Tuning a nanobody against MIRO3

The target is mitochondrial Rho GTPase 3 (MIRO3) from Arabidopsis thaliana: RKVVQCFVFGPKNAGKSALLNQFIGRSYDDDSNNNNGSTDEHYAVNMVKEPGVISDTDKTLVLKEVRIKDDGFMLSKEALAACDVAIFIYDSSDEYSWNRAVDMLAEVATIAKDSGYVFPCLMVAAKTDLDPFPVAIQESTRVTQDIGIDAPIPISSKLGDVSNLFRKILTAAEN

The starting nanobody, numbered sequentially like the target, is: QLQLQESGPGLVKPSETLSLTCTVSGGSISSGSYYWGWIRQPPGKGLEWIGHIWYSGRTYYRPSLKNRVTISVDTSKNQFSLKLSSVTAADTAVYYCAREGIFNDYFDSRGQGTLVTVSS

The two are predicted to dock like this:
Amino acid sequence: RKVVQCFVFGPKNAGKSALLNQFIGRSYDDDSNNNNGSTDEHYAVNMVKEPGVISDTDKTLVLKEVRIKDDGFMLSKEALAACDVAIFIYDSSDEYSWNRAVDMLAEVATIAKDSGYVFPCLMVAAKTDLDPFPVAIQESTRVTQDIGIDAPIPISSKLGDVSNLFRKILTAAEN
Amino acid sequence: QLQLQESGPGLVKPSETLSLTCTVSGGSISSGSYYWGWIRQPPGKGLEWIGHIWYSGRTYYRPSLKNRVTISVDTSKNQFSLKLSSVTAADTAVYYCAREGIFNDYFDSRGQGTLVTVSS
């Protein structure tokens, strides 16, 4: 597979837009204001290459920040048809952010199962440079084990931490 | 057409428990796409989020109210409820039940509101 579609979920202020901007090497305020409460999808496209790999195994990674605004707001099964990997970003310093991300993962998994779609789900712990909320490690370990997914992948506000995430996303898409 | 309707006593004595029920019609409370929540507006003040519940029973509460609030859901009756214990005059407000989409951070529907006065 040459193109990997990664859907990015997470509550407001967890760091979704910042991640997309880092993926393309652009600061958050370098672009239009599409992510200021807009109804637009926000996405980023780039090539991801493993160090030392020479070949046509290079892959295009598309990160899509899914925002759905309307009166009857629901994530539709049609929207998930293109999803190869789903990630759920939360602010590791904010227990409410964590709880929202877990609820989002559960609902996406339900919709995917009901529609016959199969794709891996990853939890992403953002802002790990801040103090985690009380019991964060205990809760994330328990929940991810109960669901049967890997422990959350940490990322911080510091440069460089996100390239490991992109590699893990591609690895998950391969099985 | 979705409708939310608050019900419960409009007058509560200090130190007692405020108890309200929201009846949902025109939509299912069992949908995993929504939280079901309570907000209130004290006289002359802005809206204050109290908390919400997912149909599975998972709850999250405003930290300042956490020790006094219980929100519960009864999917068989298509209802959810609020209990606020140990009330004082500061809890006098118009109380609204509301629906919030789990993939966004705003209420897309709410009831008409019911005034609850805390007074001896």

All structures and outcomes here are computed predictions rather than measurements.

Is the nanobody with G32H, W54K and I102N an upgrade or a downgrade? Neither; it is predicted to be a sideways move. In CDR3, N102 keeps the backbone hydrogen bond to target R100 and hydrogen-bonds to target E107, where isoleucine packed. K54 in CDR2 rests against target D103 as tryptophan did, and H32 in CDR1 finds no steady partner. The starting nanobody remains the working design.

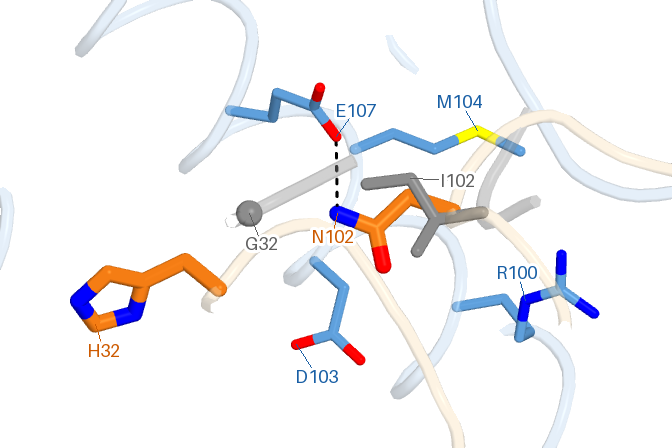
I102N and G32H near target R100, D103, M104 and E107, with old side chains gray, new ones orange and target residues blue. Dashes in these pictures mark polar contacts in a single prediction; the description keeps to bonds found in a majority of the models.

Is it true that R62N, N67S, G101T and S109Y would cost some binding? No, predicted binding improves. Only position 101, in CDR3, reaches the target, trading a graze of target R100 for light contact with I68 and F73. Binder Y35 gains a hydrogen bond to target R100 while binder E100 loses its salt bridge there, so the contacts offer no clear explanation. All four changes are carried forward.

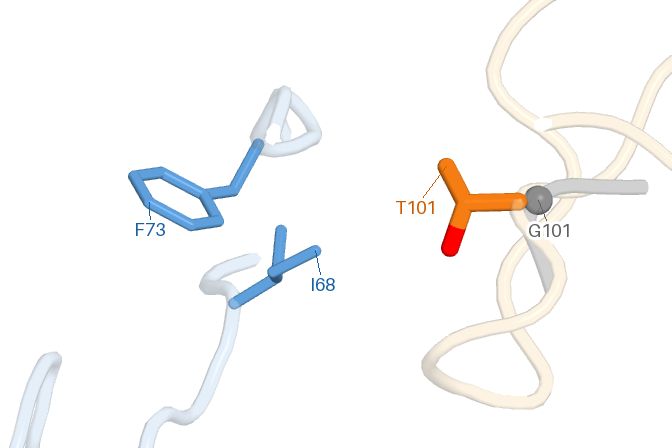
G101T beside target I68 and F73.

After T101V, how well does the nanobody bind? Slightly less well, the prediction says. Valine replaces threonine's hydroxyl with a methyl group and settles against target I68. The added packing does not explain the dip, and T101 stays.

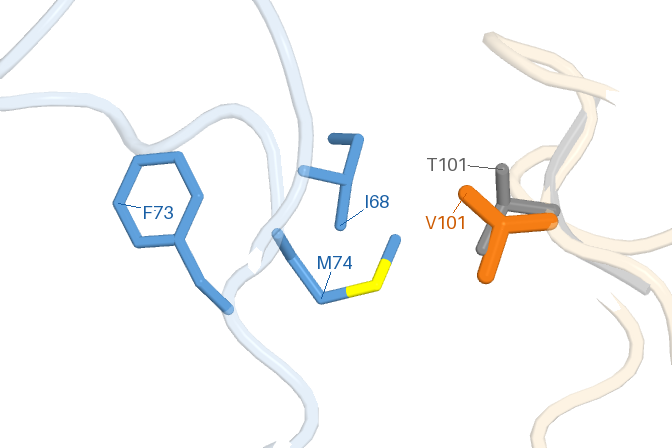
T101V beside target I68, F73 and M74.

Do Y35K and F103Y make it bind better? No, predicted binding is far worse, and the mutant cannot be placed reliably on the target. In the working design, Y35 of CDR1 hydrogen-bonds to target R100 and D103, while F103 of CDR3 nestles among target F9, L75, M104, E107 and V108. Lysine may be repelled by that arginine, or a hydroxyl may suit the mostly oily pocket poorly. Both changes are dropped.

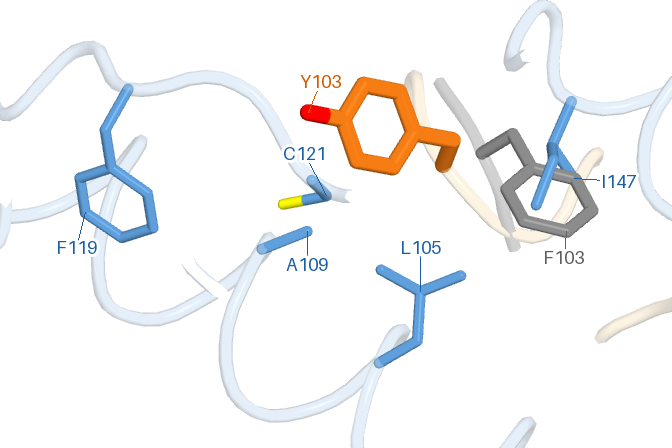
F103Y, with the earlier binder overlaid on the mutant's pose, near target L105, A109 and F119.

Is the mutant with G37S, S67N and N104D a step up or down? Neither; modelled binding holds level. Positions 37 and 67 have no steady target partner. D104 keeps asparagine's contact with target I68 and adds a backbone hydrogen bond to target R100, but binder Y35 and Y60 lose hydrogen bonds, perhaps cancelling the gain. The working design stands.

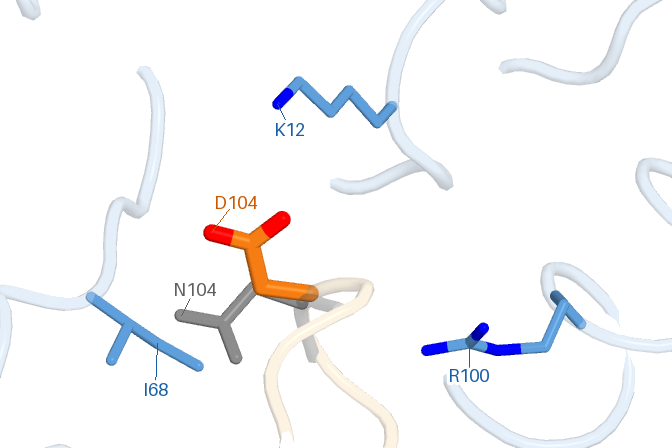
N104D among target K12, I68 and R100.

Would N104D, D105Y and Y109S cost the nanobody some binding? Yes, a loss is predicted. Binder D105 has a salt bridge with target R100, whereas uncharged tyrosine only packs against target K12, Y96 and R100. Losing the charge pair may outweigh the backbone bond that binder D104 gains, though the changes are not separated. None is kept.

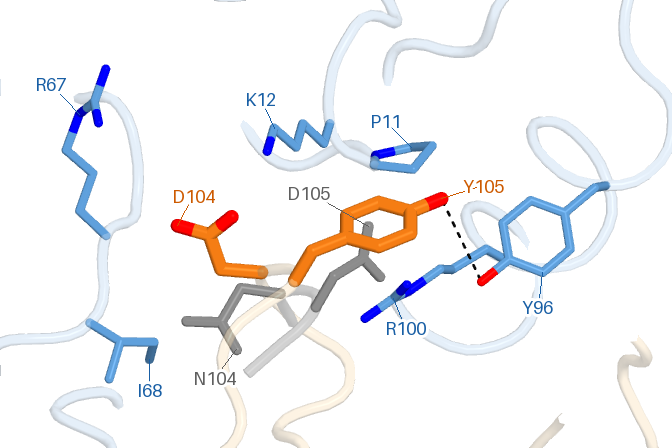
D105Y and N104D near target K12, I68, Y96 and R100.

How well does it bind with F103W and Y109S? Better than before, by prediction. Tryptophan keeps phenylalanine's pocket contacts and also reaches target F73, while position 109 has no steady contact either way. Fuller packing by the larger ring is a plausible reason, although the changes come as a pair. Both enter the working design.

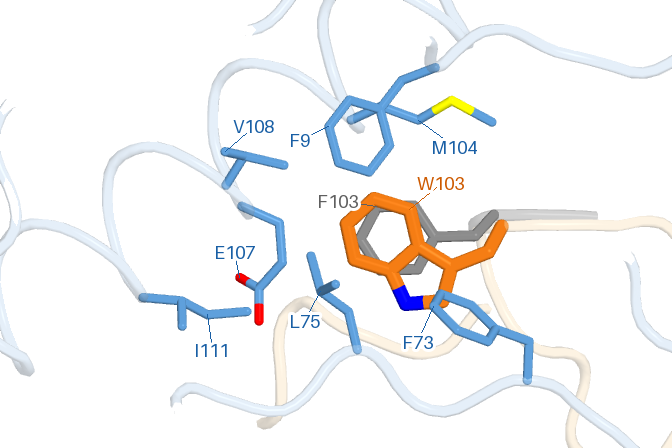
F103W among target F9, F73, L75, M104, E107 and V108.

Do T101R, I102M and N104E improve binding? No, it is expected to stay about the same. The nanobody shifts, R101 hydrogen-bonds to the backbone of target D70, and the backbone of E104 bonds to target K12. M102 packs against target D103 in place of E107. Binder S33 and Y35 give up hydrogen bonds, suggesting that CDR1 pays for what CDR3 gains. The mutant is set aside.

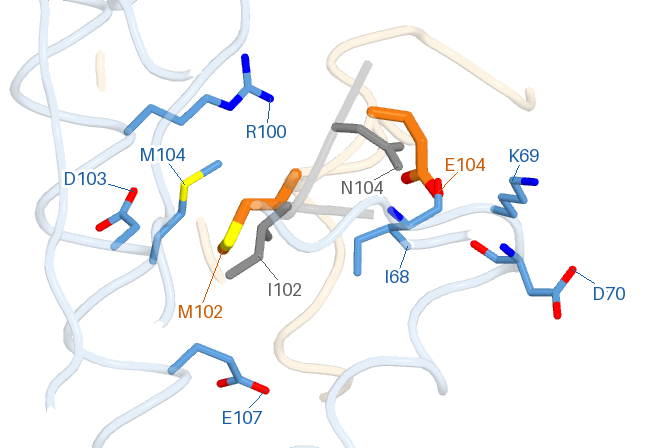
I102M and N104E near target I68, R100, D103 and M104.

Do W103F, N104D and Y106W amount to an upgrade or a downgrade? A slight predicted downgrade. The smaller ring at 103 loses target F73, and W106 lacks the hydrogen bond that tyrosine makes to target D71. Either loss could outweigh the new bond from binder D104 to the backbone of target I68. Nothing is carried forward.

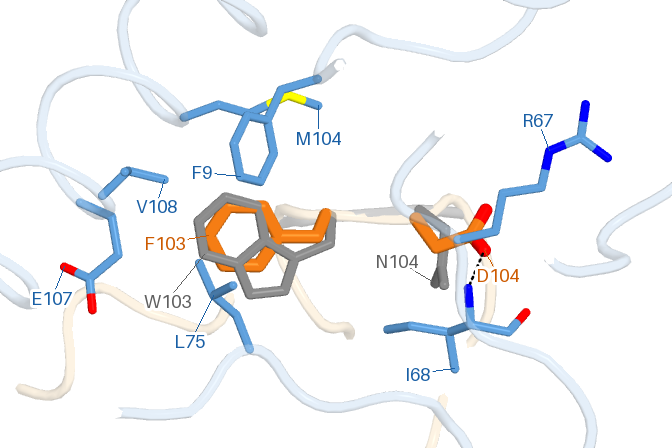
W103F and N104D near target F9, I68, L75 and M104.

Is it true that W103F with D105E would sacrifice some binding? Yes, computed binding falls. The longer E105 keeps the salt bridge to target R100 and reaches the backbone of target K12. However, the ring at 103 exchanges target F73 for I68, and binder Y35 and R58 stop packing against target D103, which may matter more. The working design is unchanged.

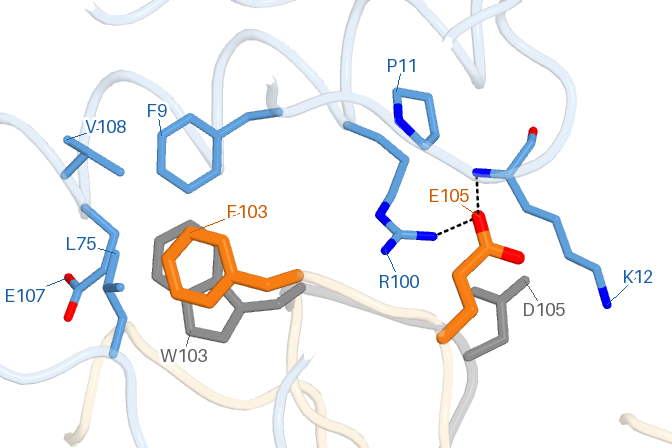
W103F and D105E near target F9, K12, L75 and R100.

After T101R and N104D, how does binding compare? It is predicted to be much as before. R101 hydrogen-bonds to the backbone of target I68 and D70, but D104 only brushes the target, and binder D108 comes close to the like-charged target D71. These effects may balance, and neither change is adopted.

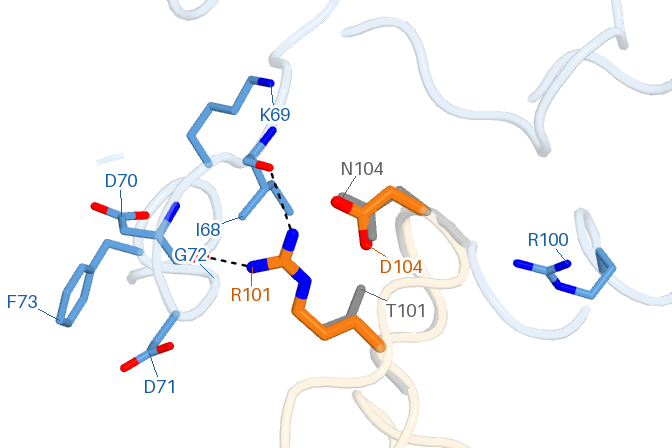
T101R and N104D beside target I68 through F73 and R100.

Do Y34F, I102M, N104E, D105E and Y106E make it bind better? Yes, predicted binding goes up. F34 adds target F73 to its contact with M74, and M102 lies against target D103 and M104. E105 keeps the salt bridge to target R100 while reaching P11 and K12. E104 moves from target I68 to hydrogen bonds with K12 and K69, and E106 leaves target D70 and D71 for a salt bridge with K69. Long acidic side chains plausibly suit these basic neighbours, but no single change can take the credit. All five join the working design.

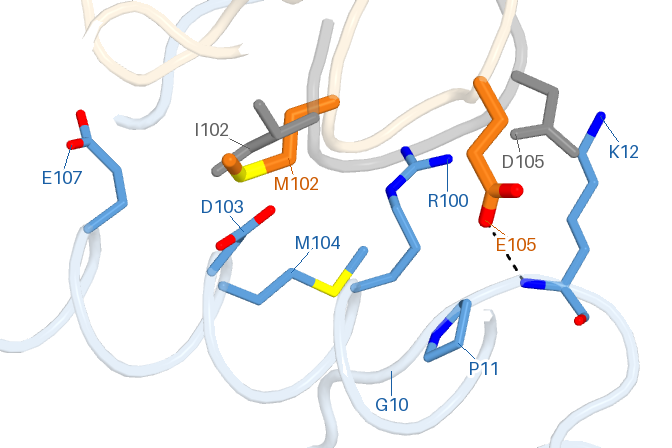
I102M and D105E near target P11, K12, R100, D103 and M104.

Is E105D alone an upgrade or a downgrade? A downgrade in predicted binding. Aspartate still forms the salt bridge with target R100 and gains a hydrogen bond to target Y96, but it is one carbon shorter and loses target P11 and K12. Since the charge is the same, reach seems to be what counts here. E105 stays.

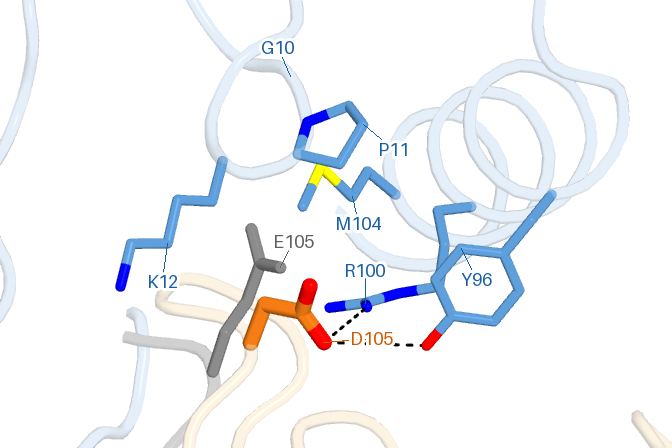
E105D among target P11, K12, Y96 and R100.

Would G37S, T101R and W103F cost some binding? No, the mutant is predicted to gain. S37 has no steady contact, R101 exchanges packing against target F73 for a backbone hydrogen bond to target R100, and F103 stays in the pocket without touching target I68 or L75. New contacts from binder S33, H52 and R58 to target E107, Y96 and N99, respectively, may help. Earlier mutants containing W103F fare worse, so the surrounding sequence appears to matter. All three changes are kept.

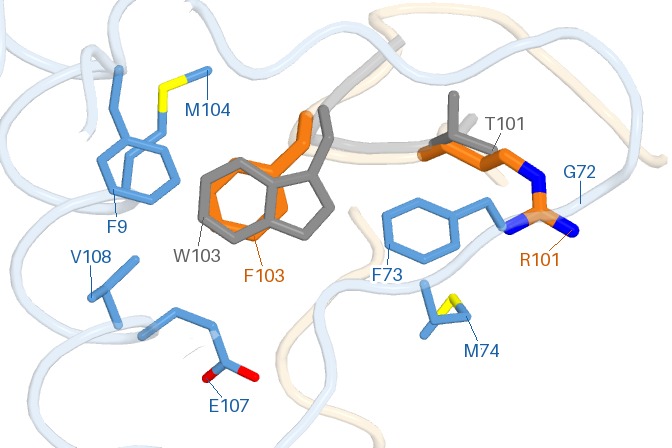
W103F and T101R near target F9, F73, M104, E107 and V108.

How well does the nanobody bind after S67N? About as well as before, in the prediction. Neither side chain at this framework position makes steady contact with the target, and S67 remains.

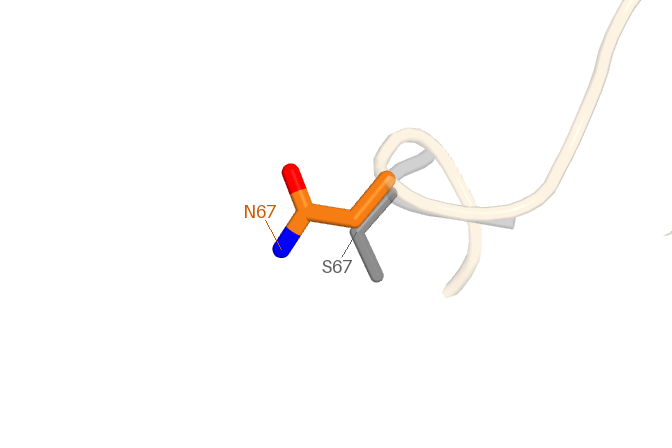
S67N, with no target residue close enough to draw.

Do F34H, S67N and M102I strengthen binding? No, it is modelled as slightly weaker. The more polar H34 loses phenylalanine's contact with target M74. Branched I102 keeps the backbone bond to target R100 but loses methionine's packing along target D103, M104 and E107. Either loss could be responsible, and the mutant is dropped.

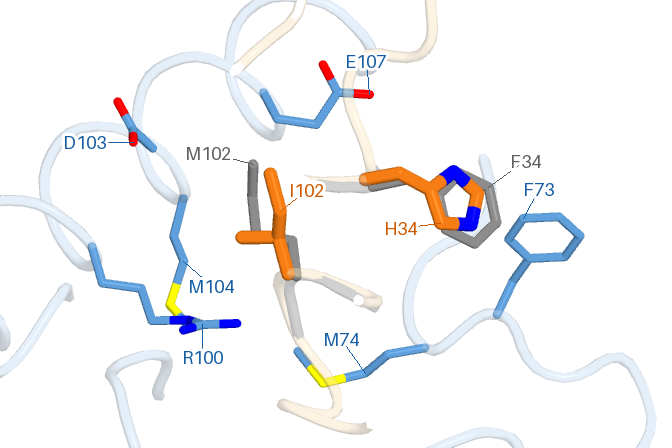
M102I and F34H near target M74, R100, D103, M104 and E107.

Is G32H with Y60A a step up or down? A predicted step down. H32 gains a hydrogen bond to target E107, which glycine only grazes. In CDR2, though, Y60 covers target E95, Y96 and N99 and bonds to the backbone of Y96, whereas alanine merely touches that tyrosine. Removing the ring probably costs more than histidine adds. Neither change is kept.

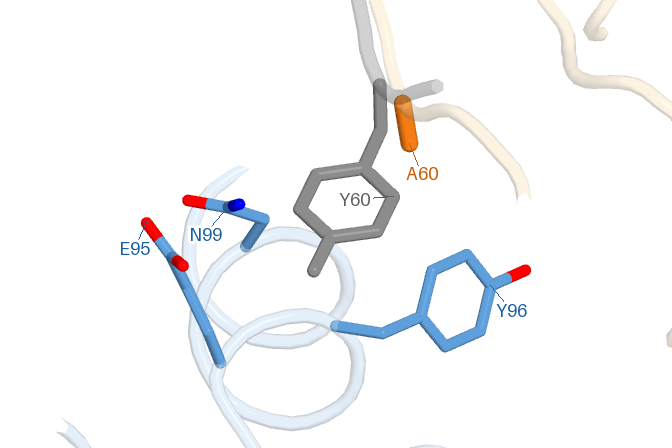
Y60A beside target E95, Y96 and N99.

Is it true that Y35Q and E105Q would cost binding? Yes, the predicted loss is large, and no dependable bound arrangement emerges. One change removes the ring lying against target R100 and D103, and the other removes the negative charge beside target K12 and R100. Either or both could be the cause. The working design stands.

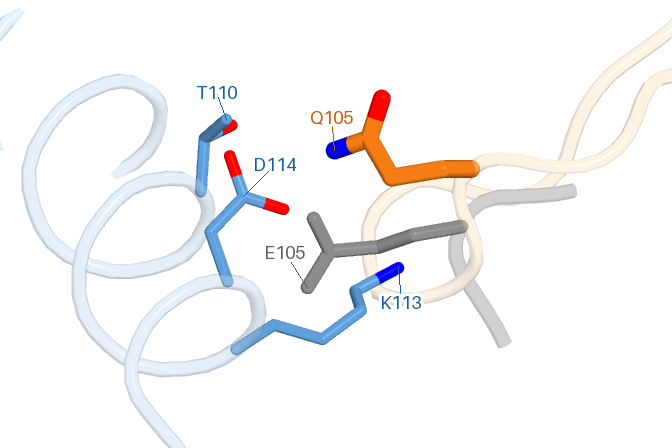
E105Q, with the earlier binder overlaid on the mutant's pose, near target T110, K113 and D114.

The best design overall carries Y34F, G37S, R62N, N67S, G101R, I102M, N104E, D105E and Y106E. Its interface is modelled with confidence, and it is predicted to bind far better than the start: QLQLQESGPGLVKPSETLSLTCTVSGGSISSGSFYWSWIRQPPGKGLEWIGHIWYSGRTYYNPSLKSRVTISVDTSKNQFSLKLSSVTAADTAVYYCARERMFEEEFDSRGQGTLVTVSS

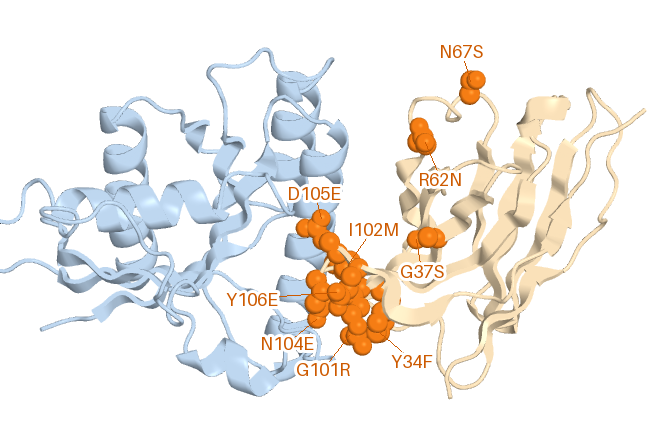
The final complex, with the target pale blue, the binder pale orange and side chains that differ from the start as orange spheres.

The predictions favor a binder that covers the target's helical face from E95 to V108 and reaches the neighbouring loops. In CDR3, that means phenylalanine or tryptophan at 103 for the pocket around target F9, M104 and V108, with neither ring always ahead. Target R100 takes a salt bridge from binder E100 and backbone hydrogen bonds from positions 101 and 102, where M102 also packs along the helix. At 105, glutamate reaches target P11 and K12 and beats aspartate when compared alone.

Outside CDR3, the favored design sets F34 against target M74, Y35 against target R100 and D103, and Y60 against target Y96, while R58 pairs its charge with target D103. The predictions discourage replacing binder Y35, shrinking Y60, removing the charge at 105 or putting tyrosine at 103, although each of these warnings comes from mutants with several changes.